The starting design is a 68-residue, three-helix minibinder that lays helices 1 and 3 against its target, the ferredoxin component of the naphthalene 1,2-dioxygenase system from Pseudomonadota. Every structure and binding outcome here is computed, not measured.

Target: MTQWLDAAALDDIEDEDVMRFDHAGHTYAIYRVDGHVYASDGLCTHEHVHLSDGFVMGHVIECPKHNGRFDIRDGRPLCAPVCEKLKTYPAKVADGRILIEV

Starting binder: MVLSRYERRRRRRRRRIARFLEARLAQVGDEAQKRWLRLILAKAAERFPDAPRFQRFVRRILEALEAQ

Co-folded model of the target and the binder:
């Protein structure tokens, strides 16, 4: 069974940026790119560091540690040699709030 | 001087971006290149006070470093 969580106000995140959202002992990353919102697990799969401290470039999130890059839209790893896929979650904007389905 | 909530968030974003680039610059082996890029970063921070423009500039530097 899934539920939609109220993660943040849309105005709390600028375009081409990322922010941290913690809920029930789990950390998520919330992104805003080209007017759309996205969500993923908040920790890089290669190094357990926060993606919210990383760098957004287009639809790519680069982990603060050197080797982690992922497509924000689907979590696909974009770096060699070994990267696990980043888990993503449906996200949407309703009434000025960013909601994620977990 | 009291900054708004939005101005504080944008200052933090700009500092985070600069810190990210500094961490990548620390991995550059050529000390002369590293010093030159740090000078450029300092000038960019003065020229591009808004976070989105500063971020686009930093992106170009990161792309150039990867190309070498």
């Amino acid at each position: 069974m899934t539920q939609w969580l109220d993660a943040a106000a849309l105005d709390d995140i600028e375009d081409e940026d990322v922010m941290r959202f913690d809920h029930a002992g789990h950390t998520y990353a919330i992104y805003r790119v080209d007017g759309h919102v996205y969500a993923s697990d908040g920790l890089c799969t290669h190094e357990h560091v926060h993606l919210s401290d990383g760098f957004v470039m287009g639809h790519v999130i680069e982990c603060p540690k050197h080797n982690g890059r992922f497509d924000i839209r689907d979590g696909r790893p974009l770096c060699a040699p070994v990267c696990e896929k980043l888990k993503t979650y449906p996200a949407k904007v309703a009434d000025g709030r960013i909601l994620i389905e977990v | 001087m009291v900054l708004s909530r939005y101005e504080r968030r944008r200052r933090r974003r700009r500092r985070r971006i600069a810190r990210f680039l500094e961490a990548r610059l620390a991995q550059v082996g050529d000390e002369a290149q590293k010093r030159w890029l740090r000078l450029i970063l300092a000038k960019a921070a003065e020229r591009f006070p808004d976070a989105p423009r500063f971020q686009r500039f930093v992106r170009r530097i990161l792309e150039a470093l990867e190309a070498q």

On helix 1, R10, R13 and R16 face an acidic target patch around E14 and D17, while R24 pairs with target E62. Binder I17 and F20, joined by Q55, V58, R59 and L62 of helix 3, gather around target F55.

## Step 1: Positions 9 and 58

Q: What does R9L+V58A do to the starting design?

A: It is predicted to be damaging. Binder R9 hydrogen-bonds to the backbone of target D11, which leucine's side chain cannot do, and alanine offers target F55 less surface than V58. The variant finds no reliable placement, and either swap could be responsible.

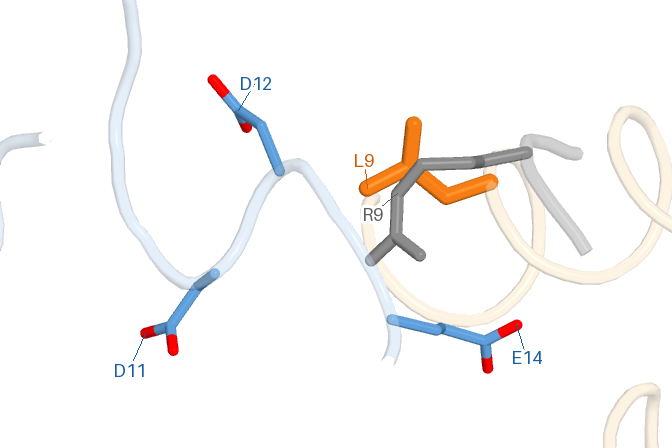
R9L near target D11, D12 and E14, with the old side chain gray, the new one orange and target residues blue. Only one of the repeated predictions is pictured each time, with dashes for its possible hydrogen bonds; the text counts only contacts that most of the models share.

## Step 2: Two shorter side chains

Q: What follows from Q55N+E66D on helix 3?

A: The pair is predicted to be damaging. Binder Q55 hydrogen-bonds to the backbone of target E16 and V56, and binder E66 pairs with target R69. Shorter side chains may not reach, though the new pose is too uncertain to tell.

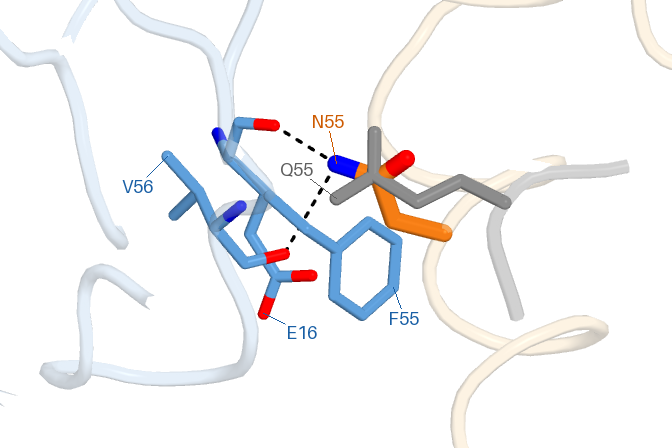
Q55N beside target E16, F55 and V56.

## Step 3: One swap per helix

Q: How does A23L+R47G+R59E fare?

A: Damage is predicted, with no dependable pose. Binder A23 and R47 make no lasting target contact, whereas R59 forms a salt bridge with target E16. Charge reversal could hurt, but so could glycine loosening helix 2.

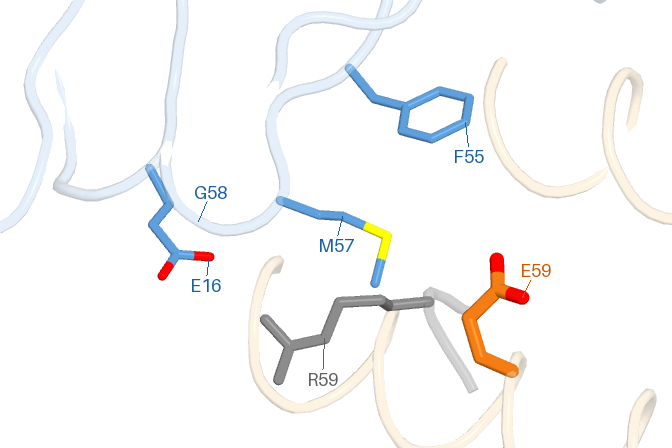
R59E near target E16, F55 and M57.

## Step 4: Rearranging charges

Q: And R24Q+E63K+E66K?

A: This is predicted to be severely damaging. The swaps remove the charges that pair with target E62 and R69, while binder E63 only grazes target M57. Those lost salt bridges are plausible causes, but the variant cannot be placed with confidence.

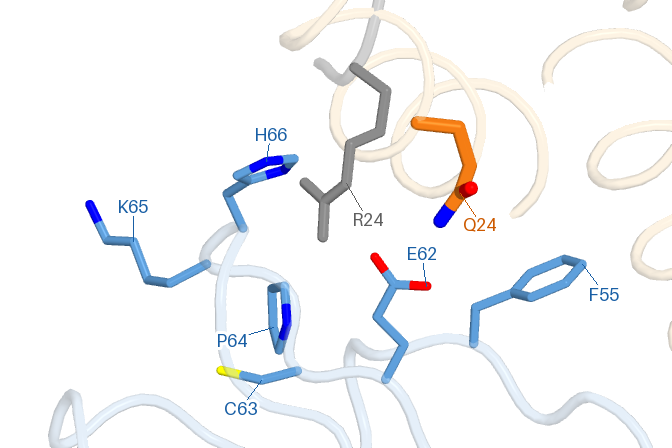
R24Q, overlaid on the earlier pose, near target F55 and E62 through H66.

## Step 5: The start of helix 3

Q: Does P52I make a difference?

A: It is predicted to be tolerated, without gain, so the starting design remains the current lead. A glancing contact moves from target E14 to D15, and binder R59 loses its salt bridge to target E16 at no evident cost.

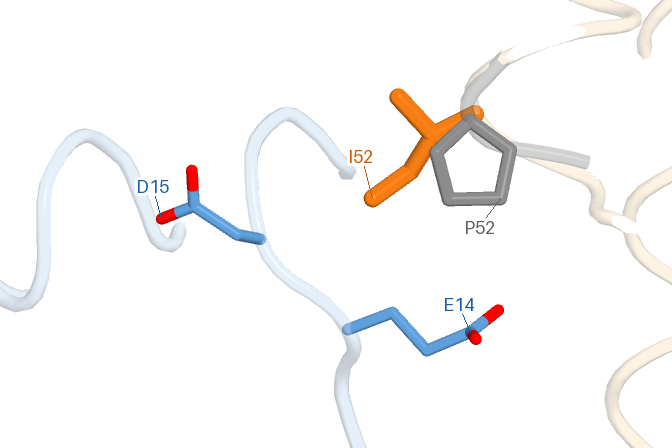
P52I beside target E14 and D15.

## Step 6: Arginines on helix 2

Q: What comes of W36R+K43R?

A: The pair is predicted to be advantageous and enters the current lead. Neither position touches the target consistently, before or after, so direct contacts do not explain the gain. Extra positive charge may suit this acidic target.

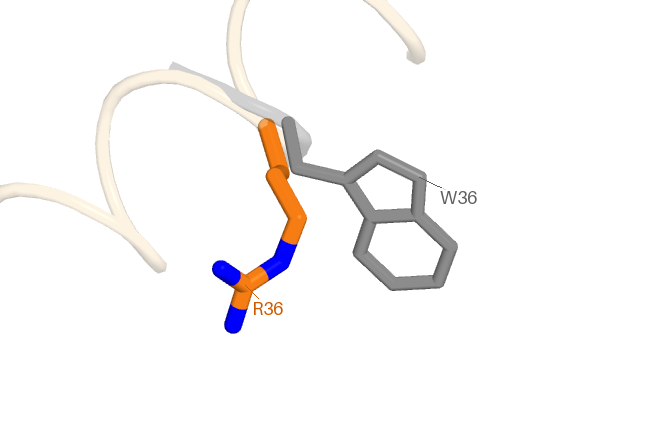
W36R, with no target residue near enough to draw.

## Step 7: Positions 41 and 59

Q: How does L41I+R59E compare with the current lead?

A: It is predicted to be tolerated, about level, and is not kept. Binder position 41 stays out of contact. E59 sits near the like charge of target E16 but still rests against target F55 and M57. New bonds, from binder R9 to target D12 and binder Q27 to target N67, may compensate. R59E alone therefore may not explain step 3.

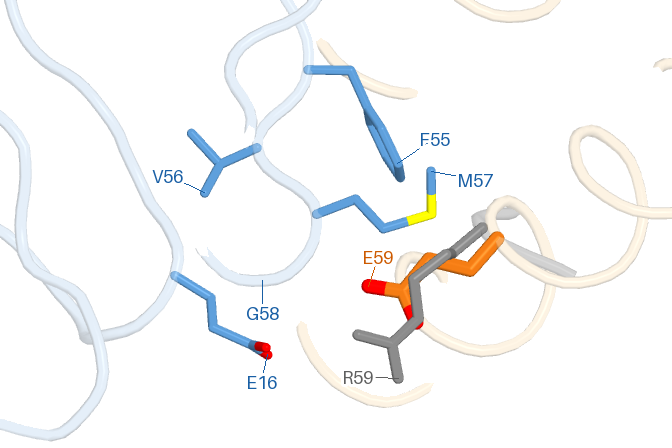
R59E among target E16, F55, V56 and M57.

## Step 8: Three nonpolar replacements

Q: What about R9L+L37F+I40M?

A: The combination is predicted to be advantageous, and all three swaps carry forward. Binder L9 lies against target D12 as R9 does, while positions 37 and 40 have no persistent target partner. The contacts leave the gain unexplained.

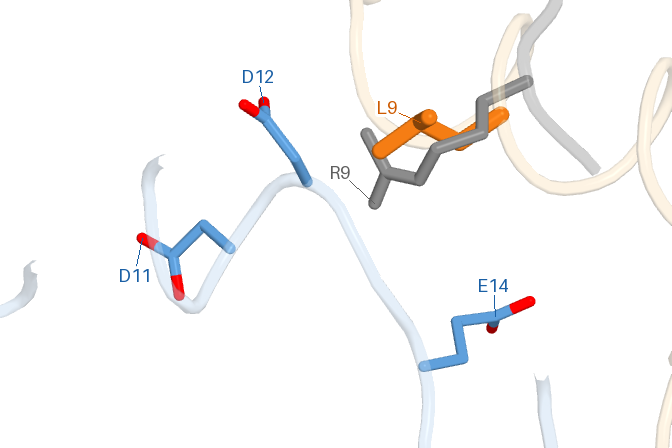
R9L alongside target D11, D12 and E14.

## Step 9: The loop before helix 3

Q: What happens with A51R?

A: Severe damage is predicted. Where alanine only brushes target E14, arginine forms a salt bridge with it and hydrogen-bonds to the backbone of target D15 and E16. Binder R13 loses those same backbone bonds, suggesting that the newcomer displaces a better-placed arginine.

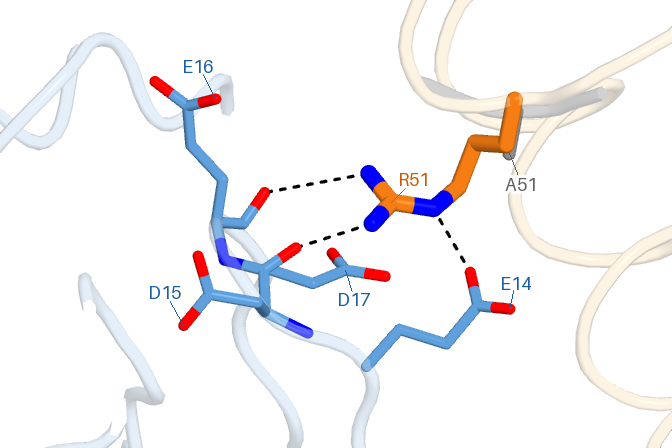
A51R beside target E14, D15, E16 and D17.

## Step 10: Methionine on helix 1

Q: How does R10M turn out?

A: It is predicted to be strongly advantageous and joins the current lead. The salt bridge to target E14 gives way to packing against that residue, and the binder repositions, with helix 2 taking over from helix 3 at the interface. Binder R36 now pairs with target E62, and binder R24 and Q27 hydrogen-bond to the backbone of target H66. Binder R13 also lets go of target E14, so releasing this charge pairing may permit a better overall fit.

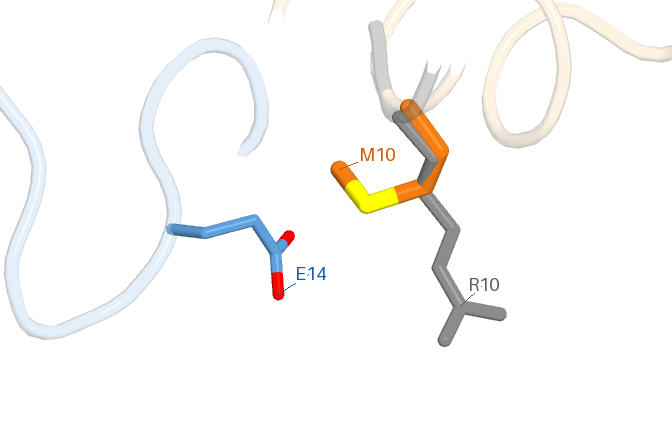
R10M next to target E14.

## Step 11: An aromatic at position 16

Q: What is the effect of R16W?

A: It is predicted to be highly damaging, leaving no trustworthy pose. Binder R16 pairs with target D17 and hydrogen-bonds to the backbone of target V18. Tryptophan, bulky and uncharged, probably cannot fill that role.

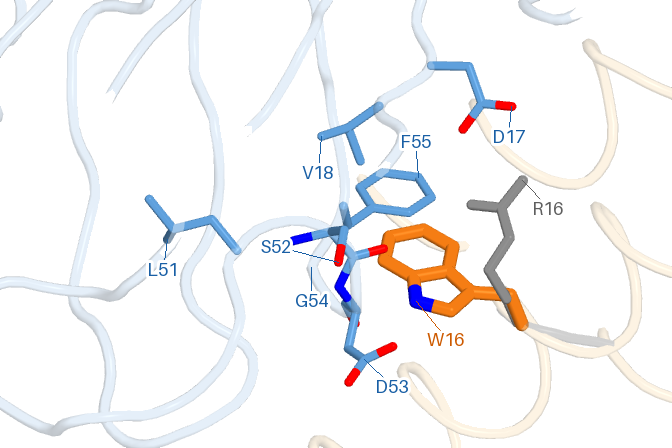
R16W, overlaid on the earlier pose, near target D17, V18 and D53.

## Step 12: An acid on helix 2

Q: Where does L39E leave the design?

A: About where it stands: the swap is predicted to be tolerated and is not adopted. Glutamate leans on target M57 as leucine does, perhaps through the carbon portion of its side chain.

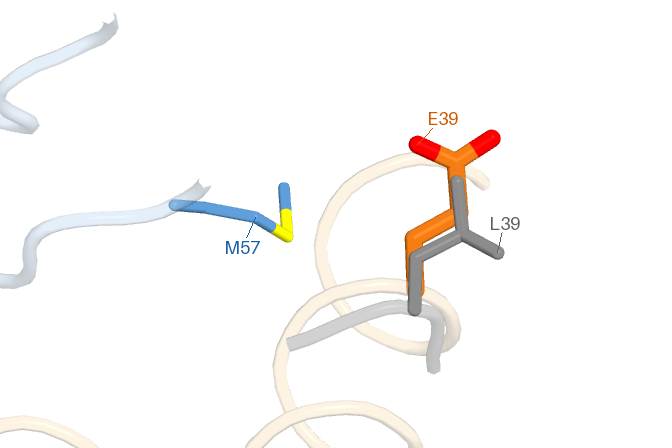
L39E beside target M57.

## Step 13: Leucine at position 10

Q: Does M10L matter?

A: It is predicted to be tolerated, with no real change, so methionine stays. Leucine also nestles against target E14, suggesting that this position suits a nonpolar side chain without requiring sulfur.

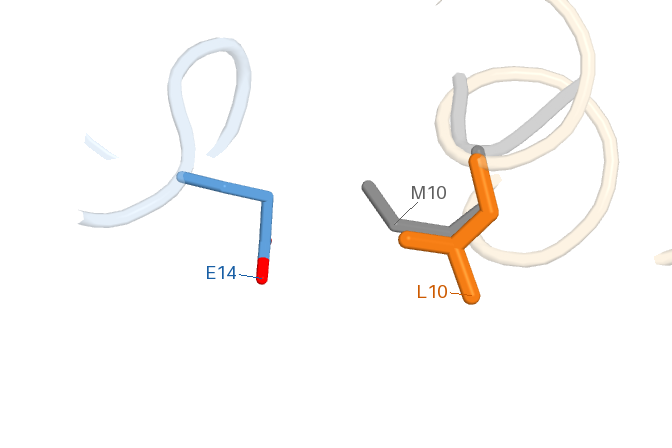
M10L next to target E14.

## Step 14: Positions 13, 17 and 39

Q: What do we expect from R13M+I17K+L39S?

A: Heavy damage is predicted, and the pose becomes uncertain. Methionine cannot reproduce binder R13's salt bridge to target D17 or its bonds to the backbone of target D15 and E16. Lysine and serine also replace nonpolar partners of target F55 and M57. Any of these could contribute.

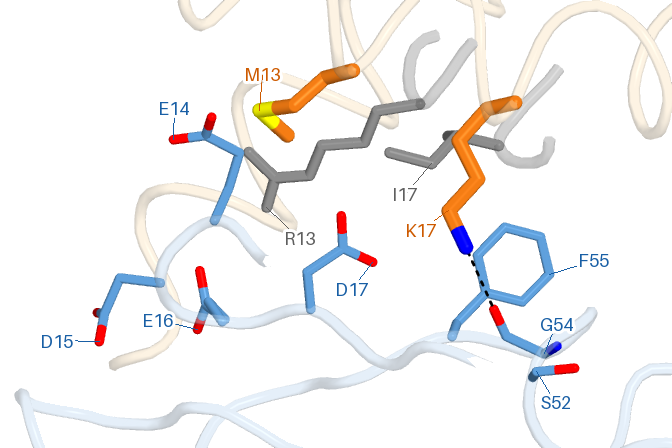
R13M+I17K near target E14 through D17 and F55.

## Step 15: Three smaller side chains

Q: How about R13K+Q33N+A44G?

A: The set is predicted to be damaging. Binder K13 keeps the backbone bond to target D15 but loses the one to E16 and the salt bridge to D17, perhaps because lysine lacks arginine's broad spread of hydrogen-bond donors. Binder N33 and G44 also draw back from target N67 and F55 respectively, so the cause is not isolated.

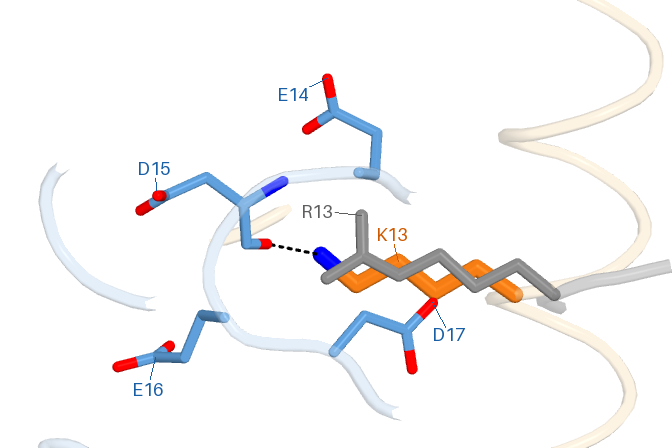
R13K beside target E14, D15, E16 and D17.

## Step 16: Positions 27 and 47

Q: What does Q27D+R47Q bring?

A: It is predicted to be very damaging. Binder Q27's bond to the backbone of target H66 disappears, as does R47's hold on target E16, F55 and V56. The binder moves, and its R36 parts from target E62. Both swaps make it less positive, which probably suits this acidic surface poorly.

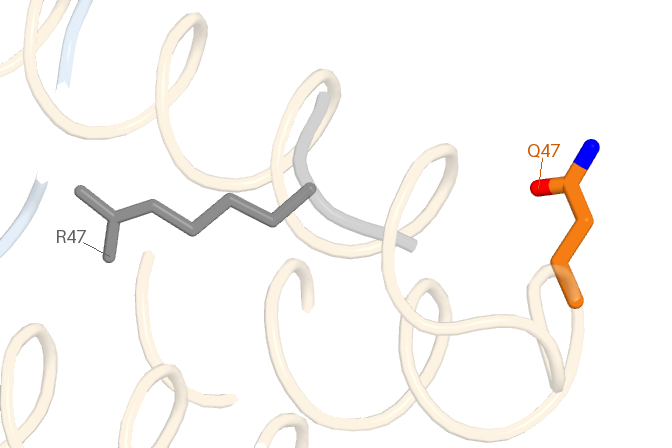
R47Q, with the old binder overlaid on the new pose and no target residue near enough to draw.

## The resulting design

The best design is the one from step 10, carrying R9L+R10M+W36R+L37F+I40M+K43R. It is predicted to be far better than the start, with a confidently modelled interface.

Final binder: MVLSRYERLMRRRRRRIARFLEARLAQVGDEAQKRRFRLMLARAAERFPDAPRFQRFVRRILEALEAQ

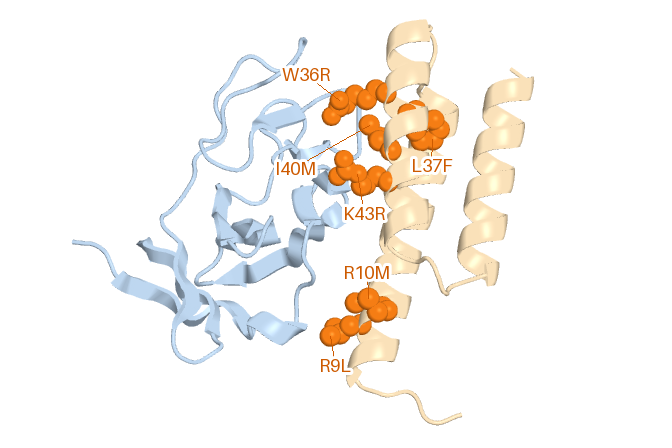
The final complex, with the target pale blue, the binder pale orange and side chains that differ from the start as orange spheres.

The predictions favor a nonpolar center bordered by arginines. Binder I17, F20, M40 and A44 cover target F55, with M40 also reaching target M57. Around them, binder R13 and R16 pair with target D17, binder R24 and R36 with target E62, and binder R43 and R47 with target E16. Several of these arginines, like binder Q27, also hydrogen-bond to the target backbone. Of these arginines, only R16 is replaced on its own, so the case for the others is less direct.

At binder position 10 the predictions prefer methionine or leucine to arginine, while position 39 accepts leucine or glutamate. They disfavor tryptophan at 16, a rival arginine at 51, and combinations that remove the backbone-binding arginines or thin the nonpolar cover over target F55.